Target, the bacterial ribosome-associated translation inhibitor RaiA: MRTQITAVHFNATDTLKDFAETEVQRLLKFADDILHCEIEFTFNKQDKKTNIHISVDGTVLNASAISDDFRKSTVLAVDKLEVQVKKYKEKTHAKH

Starting design, an 81-residue minibinder: SRYMKNKKAAQVVLNMVLDLEMGKPLKKIIKILRKGLKKGPEKEIEKALKKAAKKLKKAAKKQPDNNKLYIKSMIDLIEDA

Folding the sequences together gives this model.
């Protein structure tokens, strides 16, 4: 899985980037065929948004979350994607 | 309450500073905010916020353009509190 991270209007620390990369790897437990993962950090005052796009078998899944902490927003966005990945894999598995 | 708003603002700004790659001024701002939060009285938190805003304004002049909106957001959070 190839991961790209963009922080819009700030230079993010390696610590924040490494946290986000580690969190998206949780998705590999449910889909080992994830090709690309794009993580975007944006902000508006205290609102910290993490947006995540993943490419799975020609389909794009995405989720975002807003909180007052990028790490919390990242965990929440990954939690949402986990639900979507499980549903996608159940649907794909049922066709077999 | 004003005490709770200042405590929240100090914590939010501290987290924002910890996520920003800005070099040497970062350490002083972190120390000021952590000290204010640790002491706890409203006057000490307010004093820490005022010191942090002053240092952020000074540091912003030397920062890459990409960091300036983020630093301004921190200053606004302090001054709106």
């Amino acid at each position: 899985m190839r991961t790209q991270i963009t922080a819009v209007h700030f230079n993010a620390t390696d610590t924040l980037k490494d946290f986000a990369e580690t969190e998206v790897q949780r998705l590999l437990k449910f889909a080992d065929d994830i090709l690309h993962c794009e993580i975007e950090f944006t902000f508006n005052k205290q609102d910290k948004k993490t947006n995540i796009h993943i490419s799975v078998d020609g389909t794009v899944l995405n989720a975002s979350a807003i909180s007052d902490d990028f790490r919390k927003s990242t965990v929440l966005a990954v939690d949402k994607l986990e639900v979507q990945v499980k549903k996608y894999k159940e649907k794909t598995h049922a066709k077999h | 309450s004003r005490y709770m708003k200042n405590k929240k603002a100090a914590q939010v700004v501290l987290n924002m500073v910890l996520d920003l790659e800005m070099g040497k001024p970062l350490k002083k701002i972190i120390k000021i905010l952590r000290k204010g939060l640790k002491k706890g009285p409203e006057k000490e938190i307010e004093k820490a916020l005022k010191k942090a805003a002053k240092k952020l304004k000074k540091a912003a002049k030397k920062q890459p353009d990409n960091n300036k909106l983020y630093i301004k957001s921190m200053i606004d959070l302090i001054e709106d509190a």

The site on RaiA included a loop from His9 to Thr13, a stretch from Phe43 to Lys48, and a charged patch around Asp68, Asp69 and Arg71. The binder met it with helix 1, the following loop and helix 4. All structures and binding outcomes here were computed rather than measured. Each mutant was made from the current lead, initially the starting design, and compared with it.

## Mutant 1: Lys8Arg

With Lys8Arg in place, binding was expected to stay about level with the current lead. Lys8, on binder helix 1, formed a salt bridge with target Asp68. Arginine kept the charge but only grazed that residue, suggesting that the bridge was not essential. The lysine was retained.

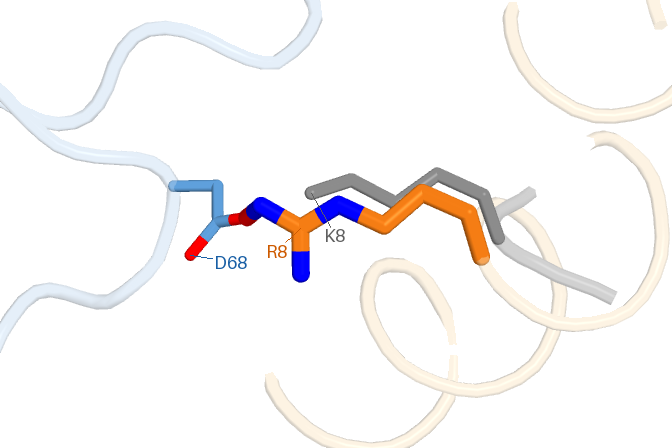
Lys8Arg beside target Asp68, with the old side chain in gray, the new one in orange and the target residue in blue. Here and below, any dashes link polar atoms that lie close in one sampled model; the text follows the consensus of the predictions, so the two can differ.

## Mutant 2: Leu77Glu

Leu77Glu against the current lead gave a large predicted advantage to the lead. Leu77, on binder helix 4, rested against target Lys45 and Gln46. Glutamate might have paired with the lysine, but no reliable complex emerged. Nonpolar contact with the stems of those side chains probably mattered more here.

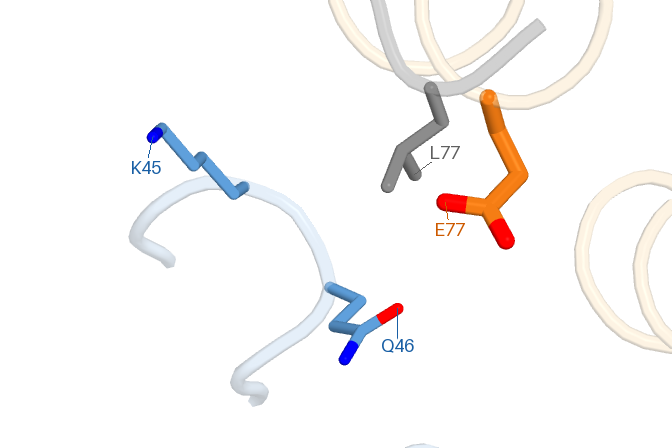
Leu77Glu with target Lys45 and Gln46.

## Mutant 3: Tyr70Trp

What Tyr70Trp did, basically, was reduce predicted binding. Tyr70, on binder helix 4, lay against the rings of target Phe10 and Phe43. The mutant could not be placed with confidence, so being aromatic was apparently not enough, and tryptophan's larger ring may have fitted poorly.

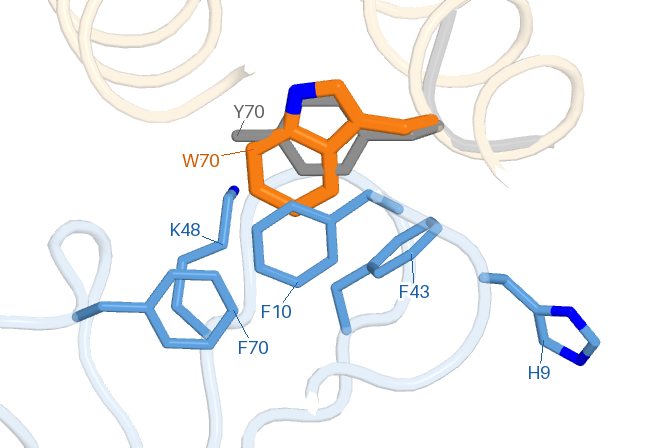
Tyr70Trp among target residues including Phe10 and Phe43.

## Mutant 4: Tyr70Arg+Leu77Ile

The thing to know about Tyr70Arg+Leu77Ile is that it greatly weakened the modelled interaction. Arginine put a charge where binder Tyr70 had met two target phenylalanines, while isoleucine kept a nonpolar group facing target Lys45 and Gln46. The arginine was chemically the harsher change, but this pair, with no dependable pose, could not separate the two effects.

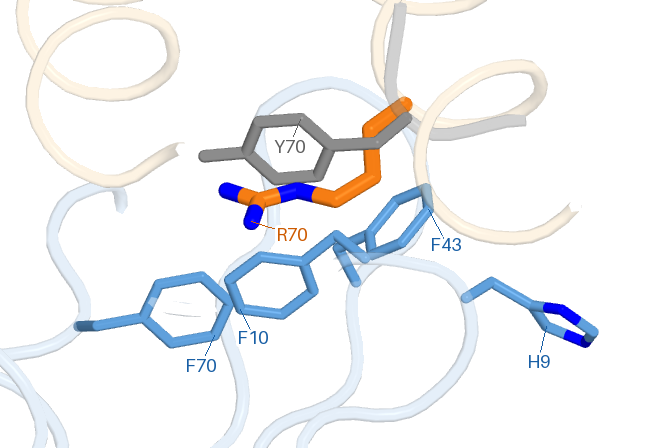
Tyr70Arg laid onto the lead's pose, near target His9, Phe10, Phe43 and Phe70.

## Mutant 5: Pro64Leu+Asn66Ser

Once Pro64Leu+Asn66Ser was introduced, binding was expected to fall far below the current lead's. Pro64, in a binder loop, only brushed target Asn11. Asn66, on binder helix 4, sat against target His9 and Phe10 and hydrogen-bonded to Phe10 and Asn11. The mutant's placement was uncertain. Serine may have been too short for that network, or losing proline may have loosened the loop.

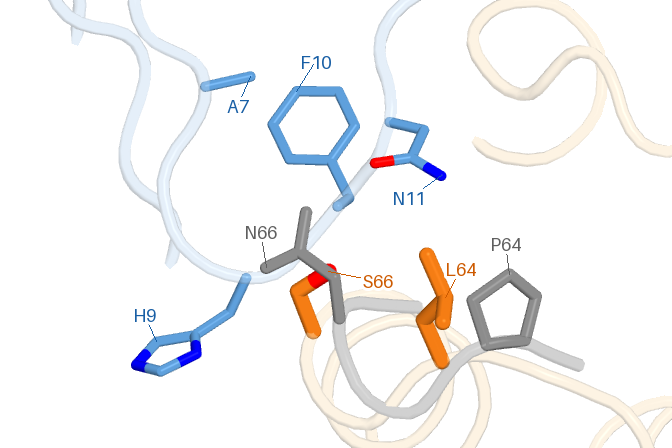
Pro64Leu+Asn66Ser overlaid on the lead's pose, near target His9, Phe10 and Asn11.

## Mutant 6: Met16Tyr+Tyr70Asn

Between Met16Tyr+Tyr70Asn and the current lead, predicted binding strongly favored the lead. Flexible Met16, on binder helix 1, had lain against target Lys48. The pair put a rigid ring there and removed the ring facing target Phe10 and Phe43. Either change could have explained why no convincing complex was found.

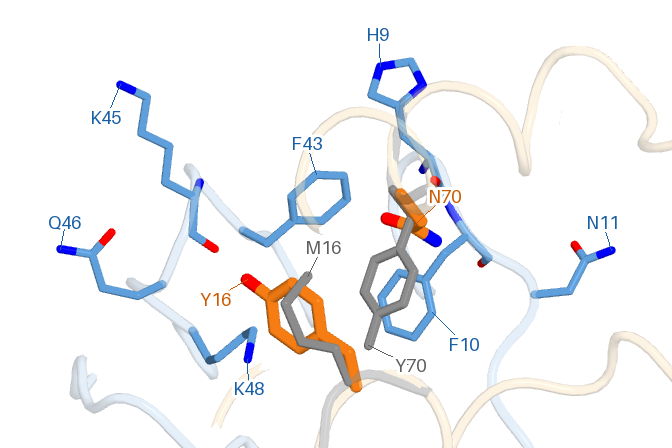
Met16Tyr+Tyr70Asn laid onto the lead's pose, near target Phe10, Phe43 and Lys48.

## Mutant 7: Asp19Ser+Asn66Gln

In essence, Asp19Ser+Asn66Gln cut predicted binding sharply. Asp19, on binder helix 1, made a salt bridge with target Arg71, touched target Leu16 and shared a backbone hydrogen bond with target Thr13. Serine removed the charge, while glutamine lengthened the side chain that had bonded to the target loop. The new contacts were unresolved, and neither mutation could be singled out.

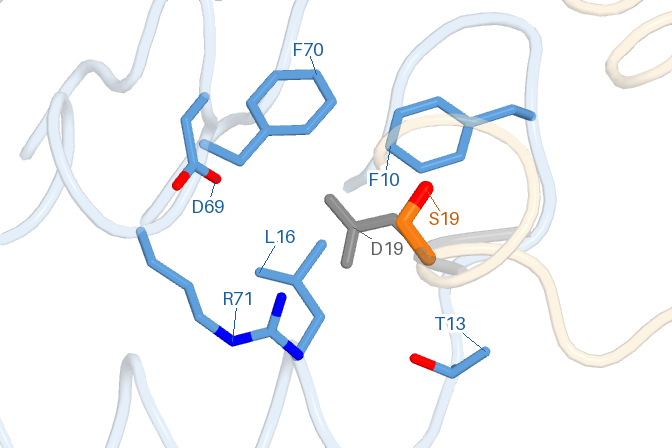
Asp19Ser overlaid on the lead's pose, near target Thr13, Leu16, Asp69 and Arg71.

## Mutant 8: Ser73Trp

The main point about Ser73Trp is that it made the modelled interaction much weaker. Ser73, on binder helix 4, fitted against target Phe43 and hydrogen-bonded to the backbone of target Lys45. Tryptophan gave no trustworthy pose. It lacked the hydroxyl and probably needed more room than this spot offered.

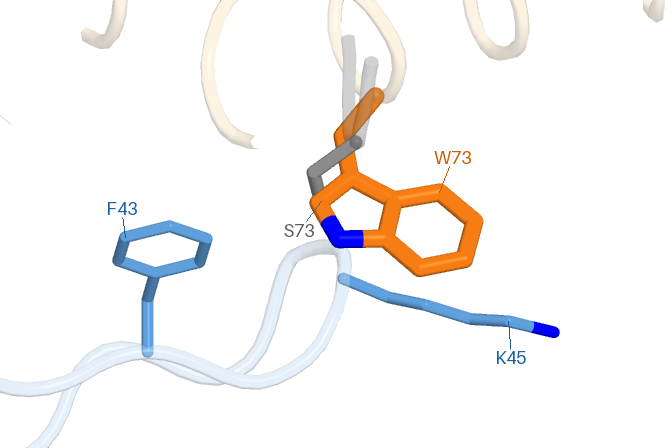
Ser73Trp with target Phe43 and Lys45.

## Mutant 9: Leu77Phe

With Leu77Phe, binding was expected to decrease relative to the current lead. Leucine had touched both Lys45 and Gln46 of the target, whereas phenylalanine kept only Gln46. Both side chains were nonpolar, so shape seemed to matter too.

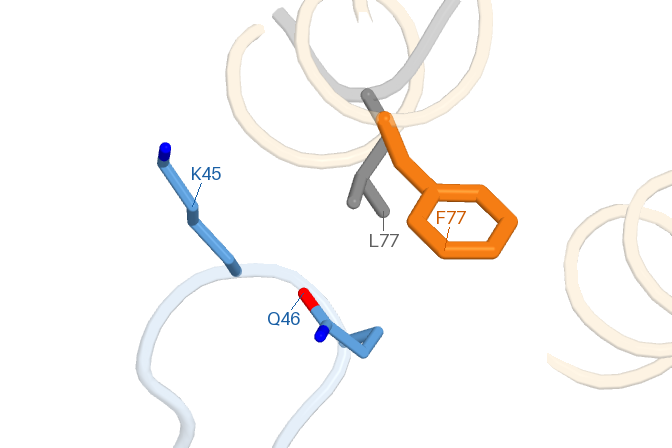
Leu77Phe with target Lys45 and Gln46.

## Mutant 10: Met16Arg

Met16Arg against the current lead went to the lead by a wide predicted margin. Methionine had offered target Lys48 a neutral surface. Arginine brought a positive charge toward that lysine, making repulsion a plausible cause, although the complex was too uncertain to show it.

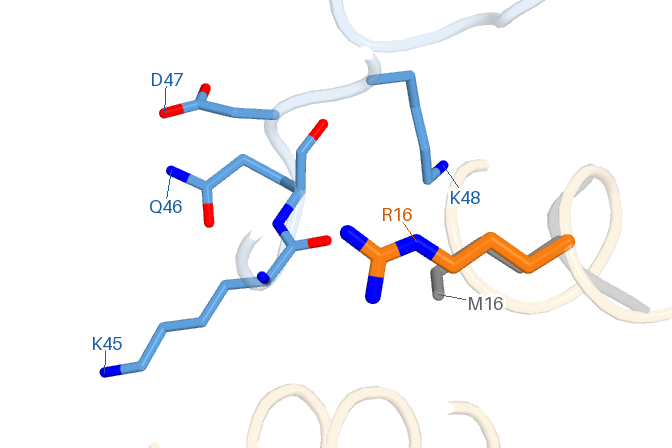
Met16Arg laid onto the lead's pose, near target Lys45, Gln46, Asp47 and Lys48.

## Mutant 11: Asp19Glu

What Asp19Glu did was lower predicted binding. Binder Asp19 paired with target Arg71 while lying close to the like charge of target Asp69. Glutamate's extra carbon may have upset that balance, though no well-defined pose was available to confirm it.

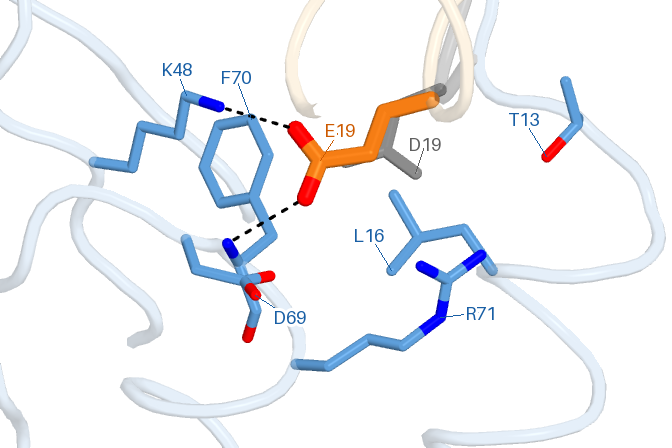
Asp19Glu among target residues including Thr13, Asp69 and Arg71.

## Mutant 12: Leu77Ile

The thing to know about Leu77Ile is that it strengthened the modelled interaction. Isoleucine kept leucine's contacts with target Lys45 and Gln46, and binder Asp80, a helical turn away, gained a salt bridge with that lysine. Branching nearer the backbone may have let the lysine settle differently. This mutant became the current lead, and it pointed to Tyr70Arg as the likely problem in mutant 4.

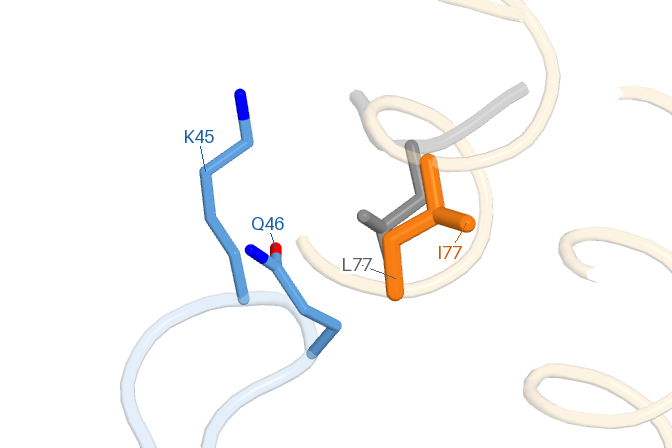
Leu77Ile with target Lys45 and Gln46.

## Mutant 13: Leu20Phe+Asp80Ser

Once Leu20Phe+Asp80Ser was introduced, binding was expected to drop below the current lead's. Leu20, in the loop after binder helix 1, touched target Phe10, and phenylalanine reached target Asn11 as well. Serine, however, lost the bridge to target Lys45. Binder Asn66 also gained a hydrogen bond to target His9 while losing part of its hold on target Phe10 and Asn11. The cost could have come from either mutation.

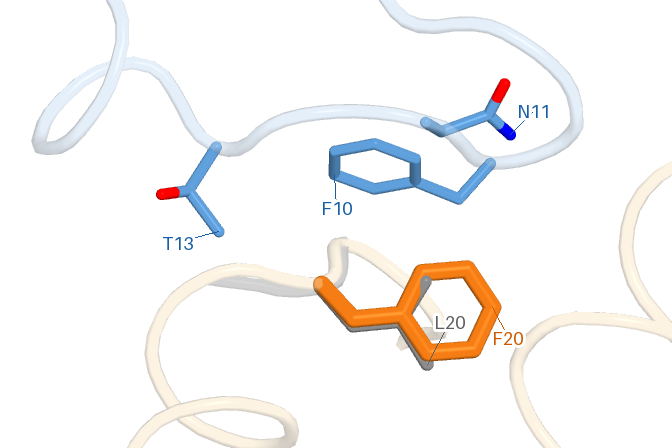
Leu20Phe with target Phe10, Asn11 and Thr13.

## Mutant 14: Leu20Met+Glu21Tyr

Comparing Leu20Met+Glu21Tyr with the current lead gave the lead a large predicted advantage. Methionine only skimmed target Phe10, where leucine had packed. Next along the binder loop, tyrosine kept Glu21's backbone hydrogen bond to target Asn11 and its contact with target Thr13, but lost its packing against Asn11. Binder Asn66 also stopped resting on target Phe10, suggesting a looser fit along the target loop.

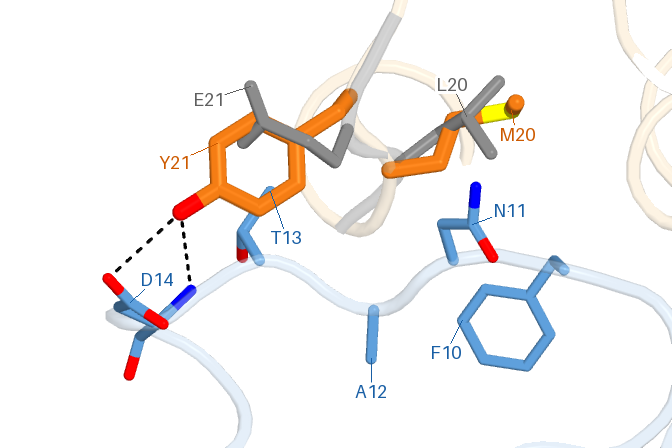
Leu20Met+Glu21Tyr beside target residues Phe10 through Asp14.

## Mutant 15: Val12Tyr+Leu20Asn

Basically, Val12Tyr+Leu20Asn reduced predicted binding severely. On binder helix 1, tyrosine touched target Gln46 and Asp68, as valine did in the lead. Binder Asn20 kept contact with target Phe10 and added a hydrogen bond to the backbone of target Asn11. Losses elsewhere apparently outweighed it: binder Lys8 lost its salt bridge, binder Glu21 its packing against target Asn11, and binder Asn66 its backbone-to-backbone bond with target Phe10.

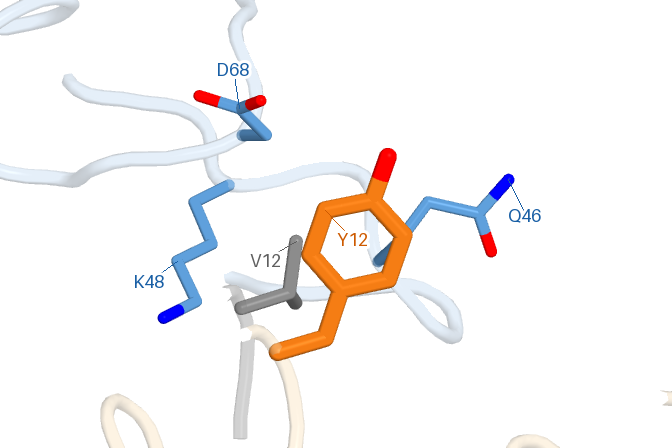
Val12Tyr with target Gln46, Lys48 and Asp68.

## Mutant 16: Asn67Thr

The main point about Asn67Thr is that it greatly weakened the computed interaction. Asn67, on binder helix 4, lay against target Asn11 and hydrogen-bonded to its backbone. The mutant had no reliable placement. Threonine's short, branched side chain probably could not match the amide's reach.

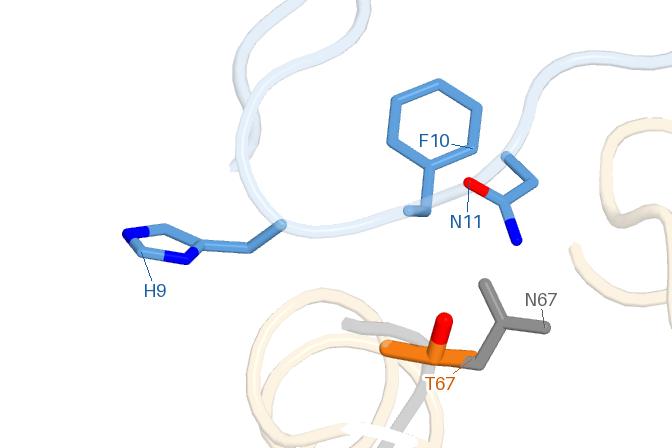
Asn67Thr with target His9, Phe10 and Asn11.

## Mutant 17: Asn6Leu+Ile29Leu

With Asn6Leu+Ile29Leu, binding was expected to increase over the current lead. Neither position, on binder helices 1 and 2 respectively, had a lasting target contact before or after, so contacts did not explain the gain. Leucine favors helices more than either original residue and may have steadied the fold. Both mutations were carried forward.

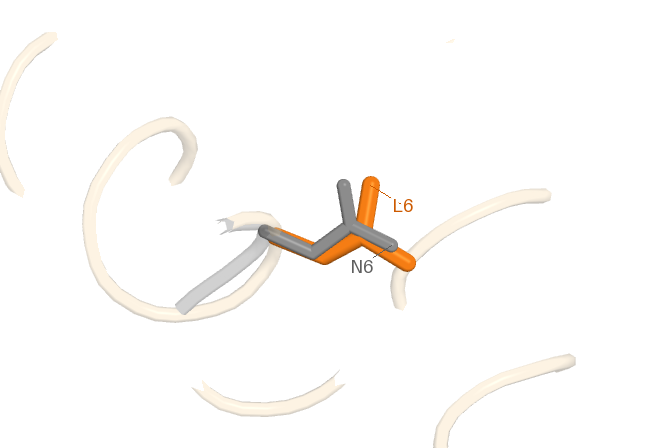
Asn6Leu, with no target residue close enough to be drawn.

## Mutant 18: Leu26Arg

Leu26Arg against the current lead gave the predicted advantage to the mutant. Leu26, on binder helix 2, made no consistent target contact, and arginine only just reached target Thr13. That touch hardly explained the result, though a charged residue may have suited the edge of the interface. This mutant became the current lead.

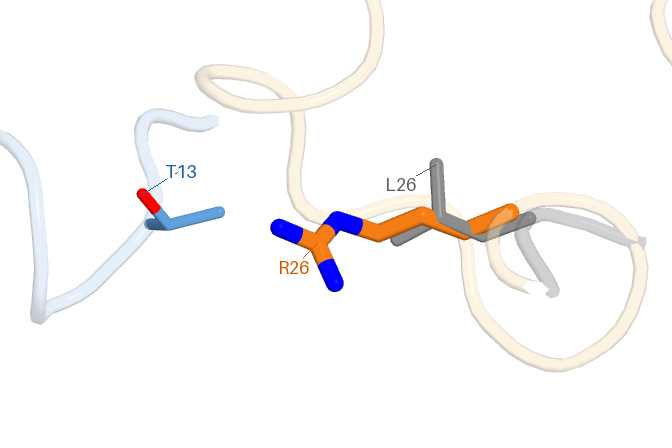
Leu26Arg with target Thr13.

## Mutant 19: Asn66Phe

What Asn66Phe did was reduce predicted binding. The ring lay against target His9, Phe10 and Asn11, but the asparagine's hydrogen bonds were gone, and binder Asn67 lost its packing against target Asn11. Nonpolar contact seemed a poor substitute for that network, and the lead was unchanged.

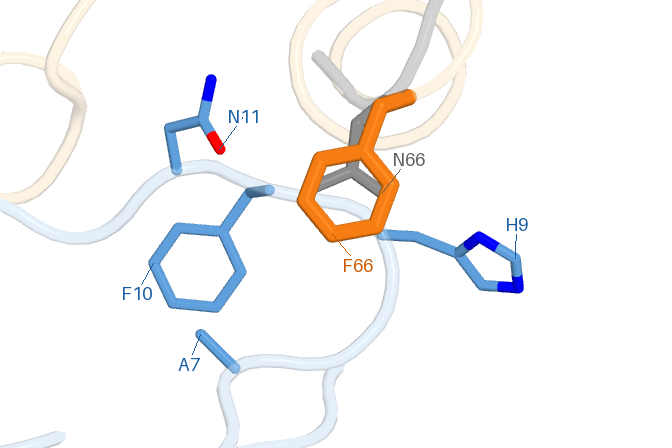
Asn66Phe with target Ala7, His9, Phe10 and Asn11.

## The final design and the target's preferences

The best design overall was mutant 18, which carried Asn6Leu+Leu26Arg+Ile29Leu+Leu77Ile and was predicted to bind far better than the start, in a confidently modelled complex.

Final sequence: SRYMKLKKAAQVVLNMVLDLEMGKPRKKLIKILRKGLKKGPEKEIEKALKKAAKKLKKAAKKQPDNNKLYIKSMIDIIEDA

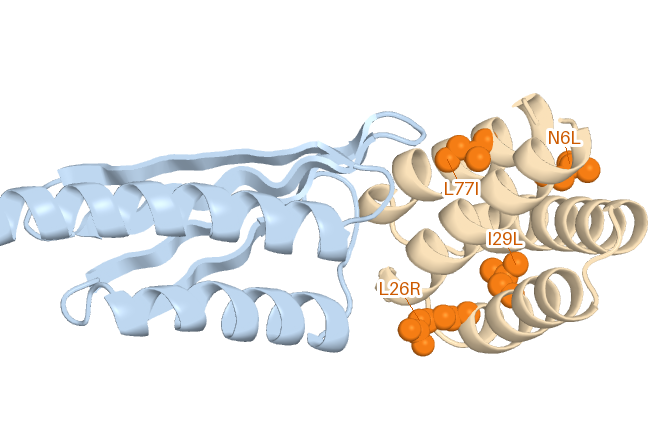
The final complex, with the target in pale blue, the binder in pale orange and side chains that differ from the start as orange spheres.

Along the target's His9 to Thr13 loop, the predictions favored hydrogen-bonding asparagines at binder positions 66 and 67, supported by binder Leu20 and Glu21. They favored tyrosine at binder position 70 against target Phe10 and Phe43, with a small serine at 73. Facing target Lys48 and Lys45, they preferred nonpolar, nonaromatic side chains: methionine at binder position 16 and isoleucine at 77. Aspartates at binder positions 19 and 80 paired with target Arg71 and Lys45, while binder position 8 accepted lysine or arginine.

Outside the main contacts, the predictions favored the binder's Leu6 and Leu29 together, and its Arg26. Within the interface, they weighed against charge at binder positions 16 and 77, larger side chains at 19, 70, 73 and 77, and giving up hydrogen bonds to the target loop for extra packing.